Editing a minibinder against a Rhodanobacteraceae glutaredoxin

The starting design was a 69-residue minibinder that laid its third strand along a loop of a glutaredoxin from Rhodanobacteraceae. All structures and effects on binding described here were computed, and none was measured at the bench.

Target sequence: MACFIGGLFGAPLARVTYARLFPPPEFVAGDYSRLYAEAGTPVVLFSTSTCPYCKKTRALFDAAGVQYADYVIDESESAEQKFKSIGGSAVPLVFIGDREIRGFREATIRHSLALVRKPTG

Starting binder: EVRIVEARYDPYKEEVILEIRSPNYNFDPYFSADPEDDYVYALALPYDKNGRRLKEKYTFRFRKSELLQ

This is the structural model for those sequences.
């Protein structure tokens, strides 16, 4: 029985409980239309050249046949400046439709692509 | 010499806090992490005192167990 060992107390326990109830979101909803217009593509990726999850994200988009822009921040200073201007710090950062997806959240990315679908058209 | 002053990983917020110092450069750090990977991957892009980005880049890999302690 792995229950109430010791007392449940105070501020530290409240913080732990709060964090467990409010995990990071799978995506942030918003109007990203300007980003797509500037990129000239329906999907935008901010990435680095060496990050393994960036490579996985590129592979996912390539396999899906999706037209996407890849802002590689360690290979282009203008890409880094754009990433900073939107408050970016973690890669990969993916924009699809009205969704900003932080990290390689494969299921979320695939679902978001399905919502906006025409990967070849 | 490039020196890591602070490196922490918060698994609940999925956030990395990374502070890197060098005598001659400022750095903007970027990171990549995944809940199912034991590692955090970081990249630091150096800038000189005039704010110009240098060609060098510094990559790091940390085990999460080392950062949570």
């Amino acid at each position: 029985m792995a229950c109430f060992i010791g007392g449940l107390f105070g501020a530290p326990l409240a913080r732990v409980t709060y964090a467990r109830l409010f995990p990071p979101p799978e995506f942030v909803a918003g109007d990203y239309s300007r980003l797509y217009a500037e990129a000239g593509t329906p999907v935008v990726l901010f990435s680095t050249s060496t990050c393994p999850y960036c490579k996985k994200t590129r592979a996912l988009f390539d396999a899906a046949g999706v037209q996407y822009a890849d802002y590689v921040i360690d290979e282009s200073e203008s890409a880094e400046q754009k990433f900073k201007s939107i408050g970016g710090s973690a890669v990969p950062l993916v924009f699809i439709g009205d969704r900003e997806i932080r990290g390689f959240r494969e299921a979320t990315i695939r679902h978001s692509l399905a919502l906006v679908r025409k990967p070849t058209g | 010499e490039v020196r890591i002053v602070e490196a922490r990983y918060d698994p609940y917020k999925e956030e990395v806090i990374l502070e890197i110092r060098s005598p001659n450069y400022n750095f903007d750090p970027y990171f990549s992490a995944d809940p199912e990977d034991d590692y955090v991957y970081a990249l630091a892009l150096p800038y000189d005192k005039n704010g110009r980005r240098l060609k060098e880049k510094y990559t790091f890999r940390f085990r999460k167990s080392e950062l949570l302690q």

The backbone of binder F31 paired with target S89 and V91. On either side, binder S32 touched target C51 and V91, and binder Y30 lay against target I73, E80, F83 and S89. Target E80 took hydrogen bonds from binder Y30 and Y47 and a salt bridge from binder R53. Binder D34, D37 and Y41 gathered around target Y53, while binder E14, D28 and K57 formed salt bridges with target R105, K84 and D74, respectively.

Trial 1 made the binder edits F31Y+L43I, and predicted affinity rose. Y31 kept the backbone pairing and the packing against target S89 and A90. On strand 4, I43 still touched target D74 but lost T48. Elsewhere, binder L45 reached target I73 and binder Y47 gained a hydrogen bond to target Q81. These small shifts singled out neither edit, and both were carried into the parent, the best design so far.

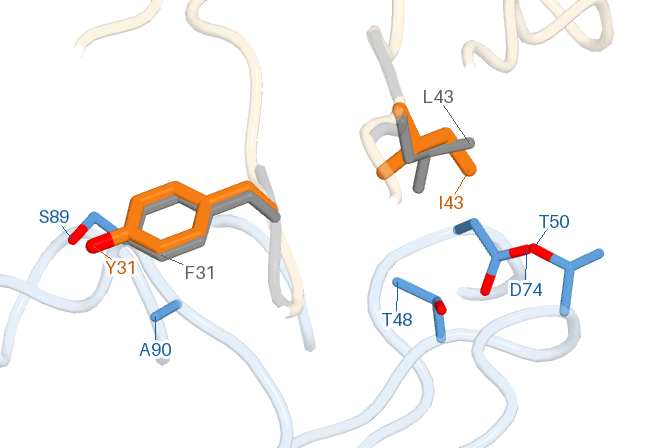
F31Y+L43I near target T48, D74, S89 and A90, with old side chains gray, new ones orange and target residues blue. Here and below, any dashes link polar atoms that lie close in one sampled model; the discussion ignores those that don't recur across predictions.

Trial 2, Y30H+Y41W+Y47E, ranked far lower than the parent. The variant could not be placed reliably on the target. Binder Y30 and Y47 had both hydrogen-bonded to target E80, and binder Y41 had rested on target P52. A smaller ring at 30 and an acid facing target E80 were plausible causes, though the bulky tryptophan may have contributed.

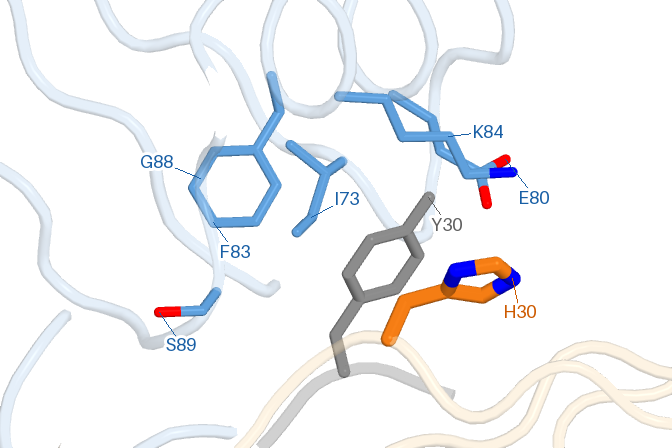
Y30H among target I73, E80, F83, K84 and S89.

Trial 3, Y12F+I43Y+Q69M, was predicted to bind worse. In its loop, F12 kept contact with target V16 and A19 but lost R15. Y43 left target D74 for T48, C51 and V91, and the terminal M69 grazed target R15. Binder S32 lost its contact with target C51, so the new ring may have crowded the central strand.

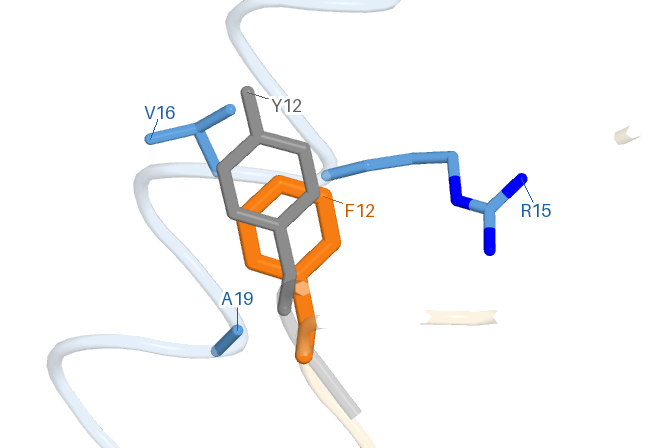
Y12F beside target R15, V16 and A19.

In trial 4, E14Q+Y30L+D34E, predicted affinity fell sharply, and no dependable pose emerged. Q14 lacked the charge that had paired with target R105, L30 lacked the ring and hydroxyl that had met target F83 and E80, and E34 lengthened a side chain that had lain on target Y53. Any of these could have hurt.

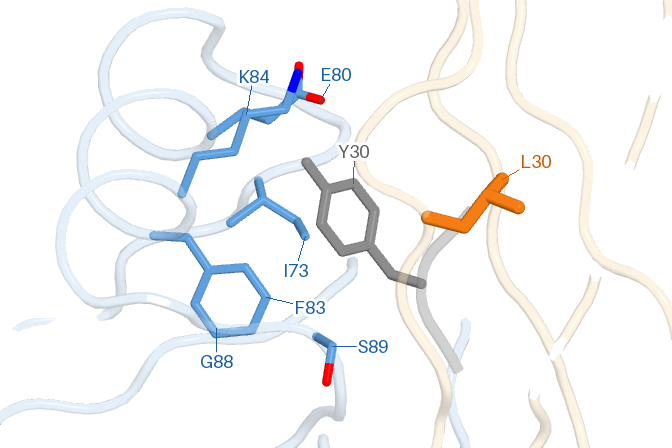
Y30L near target I73, E80, F83 and S89, with the variant laid onto the parent's pose.

Trial 5, D28S+S32A on strand 3, ranked higher and became the parent. D28 had by then only brushed target K84, whereas S28 hydrogen-bonded to both E80 and K84. A neutral hydroxyl probably suited this mixed pair of charges better than an acid did. A32 gave up a hydrogen bond to the backbone of target V91 but stayed against C51 and V91, reasonable neighbours for a methyl group. The share of each edit was unresolved.

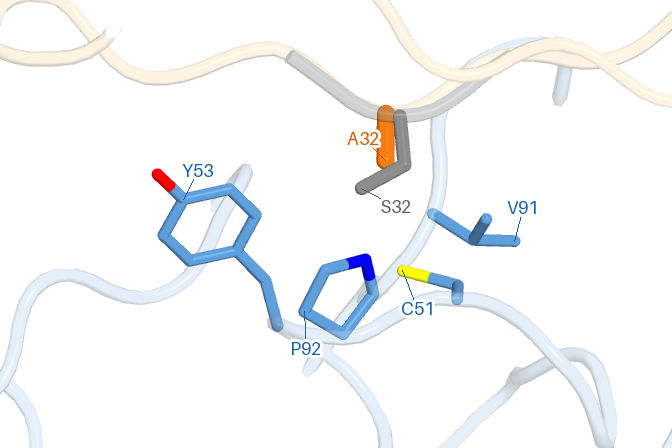
S32A beside target C51, Y53, V91 and P92.

Trial 6, Y12L+L45F+Y47F, was predicted to bind far worse. Its placement was too uncertain to interpret. Binder Y12 had only skimmed target P24, so the strand 4 edits seemed likelier causes. F45 added bulk where leucine had fitted against target D74 and E80, and F47 lacked the hydroxyl that had bonded to target E80 and Q81.

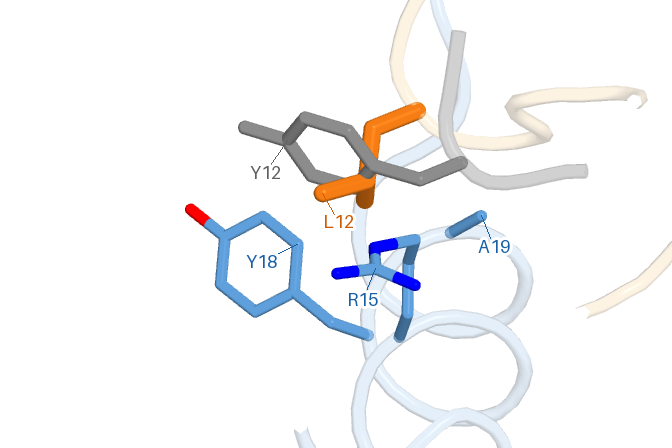
Y12L near target R15, Y18 and A19.

With S28D+A42I in trial 7, predicted affinity fell steeply. D28 formed a salt bridge with target K84 but put negative charge beside E80, and I42 grazed target V16 where alanine had made no lasting contact. The binder shifted, losing packing against target P24, D74 and E80. Earlier parents had accommodated D28, so repulsion may have been only part of the cause, alongside the added bulk at 42.

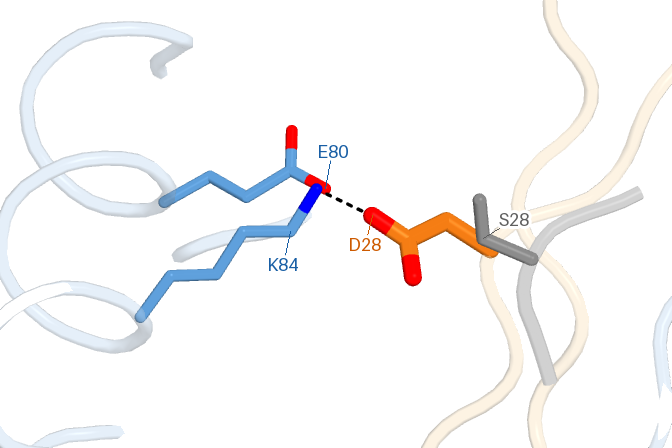
S28D beside target E80 and K84, with the old binder laid onto the new pose.

Trial 8, Y12R+Y30R+R53F, ranked far lower. R12 reached target R15 and Y18, and R30 kept much of the tyrosine's packing while forming a salt bridge with target E80. F53 lay on target S76 and E77 but lost the arginine's salt bridge to E80 and its hydrogen bond to the I73 backbone. Binder S28 and Y47 also lost hydrogen bonds. The new charge pair apparently could not make up for the disrupted polar network.

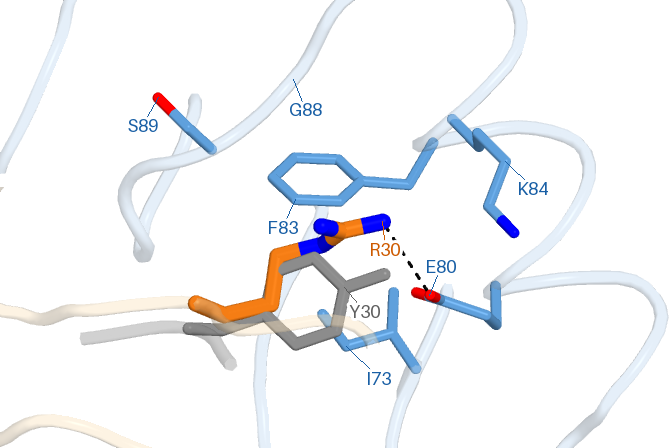
Y30R among target I73, E80, F83, K84 and S89.

Trial 9, K13R+A33L+T59V, was predicted to bind better, and all three edits entered the parent. A33, just past strand 3, had made no lasting contact. L33 packed against target G103 and formed backbone hydrogen bonds with V91 and F104, while binder E14 and Y31 gained hydrogen bonds to target R102. R13 and V59 touched the target only lightly, like the residues they replaced. The extended backbone pairing seemed the likeliest explanation, although A33L was never tested alone.

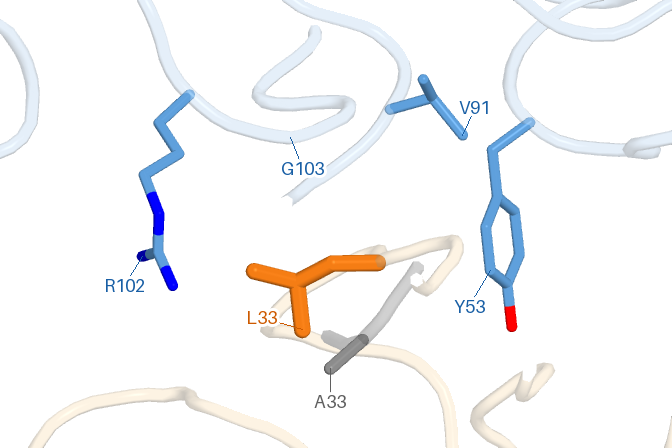
A33L beside target Y53, V91, R102 and G103.

Trial 10 introduced E15Y+Y47I, and predicted affinity fell. Position 15 remained marginal, with the new tyrosine brushing target S89 and R102. I47 lost both the hydrogen bond and the packing against target E80. A short, branched side chain with no polar tip probably could not do the job of Y47.

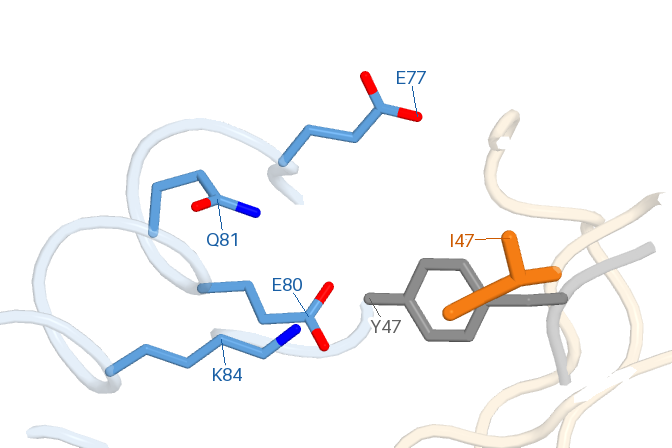
Y47I near target E77, E80, Q81 and K84.

Trial 11, I17T+R52N, ranked about level with the parent, which was kept. Neither binder position, one on strand 2 and one in a loop, engaged the target steadily before or after.

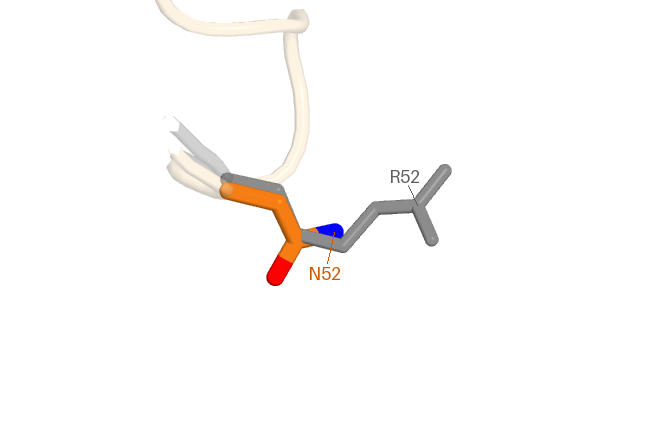
R52N, with no target residue near enough to draw.

Trial 12, R13W+Y30R, was predicted to bind much worse. W13 settled on target A19 and P24, which arginine had only grazed. R30 still lay against target I73, F83 and S89, but it lost the hydrogen bond to E80 and brought positive charge close to K84. Binder S28 also lost its bond to target K84. As in trial 8, arginine at 30 came with a disturbed network, which may have outweighed any gain at the rim.

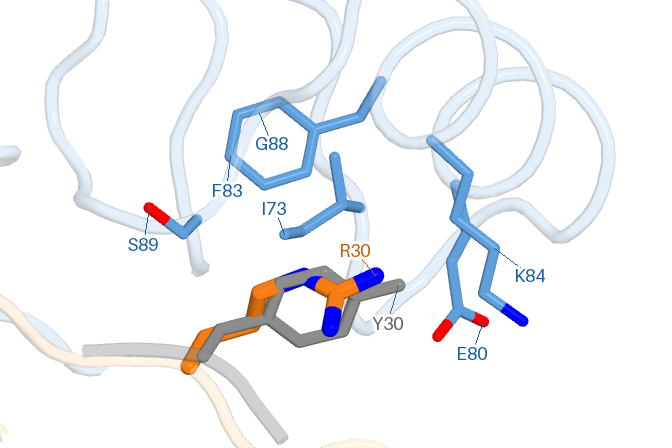
Y30R near target I73, E80, F83, K84 and S89.

In trial 13, I17T+L18F left predicted affinity essentially unchanged. Both strand 2 positions stayed out of the interface. Binder I43 picked up a contact with target T48 to no evident benefit, and the parent stood.

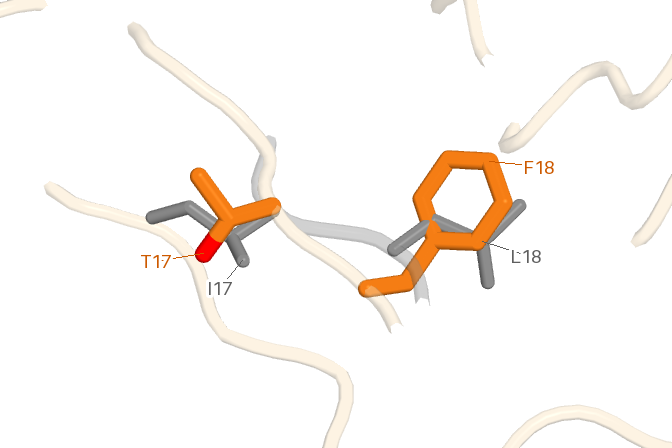
I17T+L18F, with no target residue close enough to show.

Trial 14, V5E+L18F, was predicted to bind about as well as the parent and was not adopted. Neither the new acid on strand 1 nor the ring on strand 2 made steady contact with the target, and nor had the original residues.

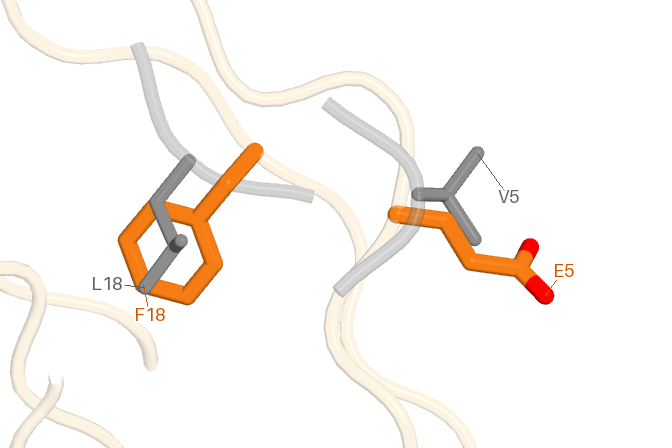
V5E+L18F, with no target residue within drawing range.

Trial 15, Y25K+P29N, made no appreciable difference to the ranking, so the parent stayed. Although binder position 29 lay between S28 and Y30, it had no lasting target contact as proline or asparagine, consistent with the way side chains alternate along a strand. Loop position 25 was likewise uninvolved.

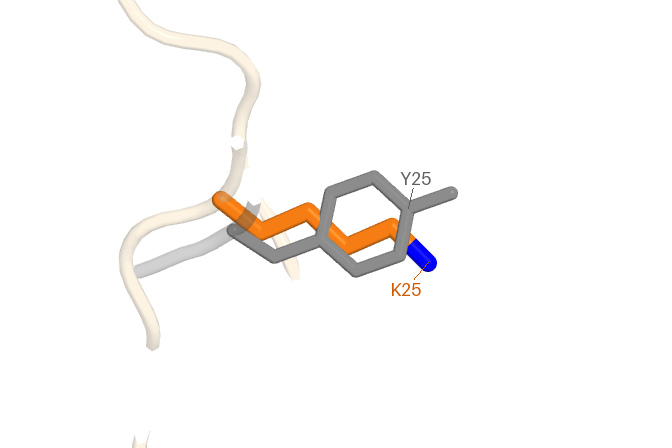
Y25K, with no target residue near enough to appear.

Trial 16, F27Y+Y31H+L33G, ranked far lower. Position 27 stayed clear of the target. H31 preserved the backbone pairing but lost the packing against target S89 and the hydrogen bond to R102. G33 lost the backbone bonds to target V91 and F104 and only skimmed G103. Glycine can form such bonds in principle, so its flexibility and missing side chain may have loosened the loop, with the smaller ring at 31 possibly adding to the loss.

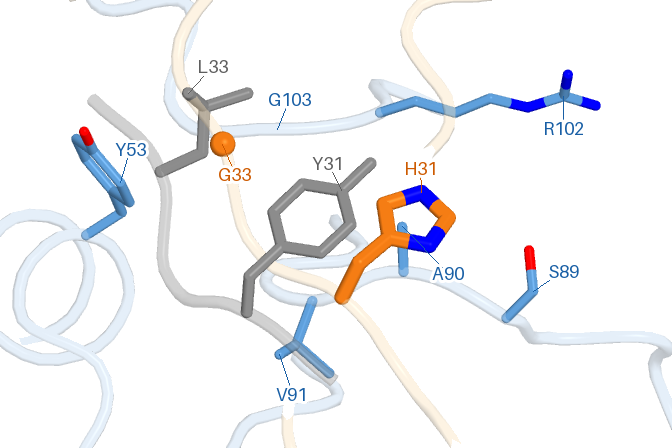
Y31H+L33G near target Y53, S89, A90, V91, R102 and G103.

The best design was the parent from trial 9, carrying K13R+D28S+F31Y+S32A+A33L+L43I+T59V. It was predicted to bind far better than the start, with a confidently modelled interface.

Final binder: EVRIVEARYDPYREEVILEIRSPNYNFSPYYALDPEDDYVYAIALPYDKNGRRLKEKYVFRFRKSELLQ

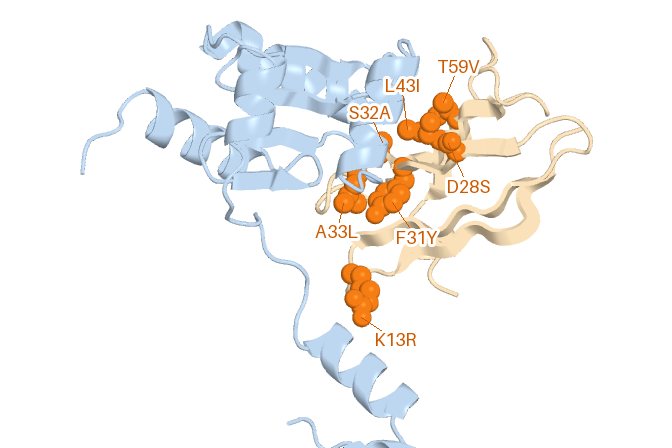
The final complex, with the target pale blue, the binder pale orange and side chains that differ from the start as orange spheres.

The predictions favored a binder that paired its backbone with target S89, V91 and F104 through positions 31 and 33. The best arrangement had tyrosine at 31 reaching target R102, a small residue at 32 against target C51, and leucine at 33 over target G103. They also favored a polar network around target E80, built from a neutral serine at binder position 28, tyrosines at 30 and 47, and arginine at 53. Around this core, binder D34, D37 and Y41 enclosed target Y53, binder L45 rested on target I73 and D74, and binder E14 and K57 supplied opposite charges for target R105 and D74, respectively.

The predictions disfavored variants that replaced binder Y30, Y47 or R53, restored the acid at 28, shrank 31 and 33 together, or added bulk at 42, 43 or 45. Because edits always came in groups, these preferences were inferences, best supported by the repeated losses at 30 and 47. The edits at binder positions 5, 17, 18, 25, 29 and 52, outside the interface, were tolerated but brought no predicted gain.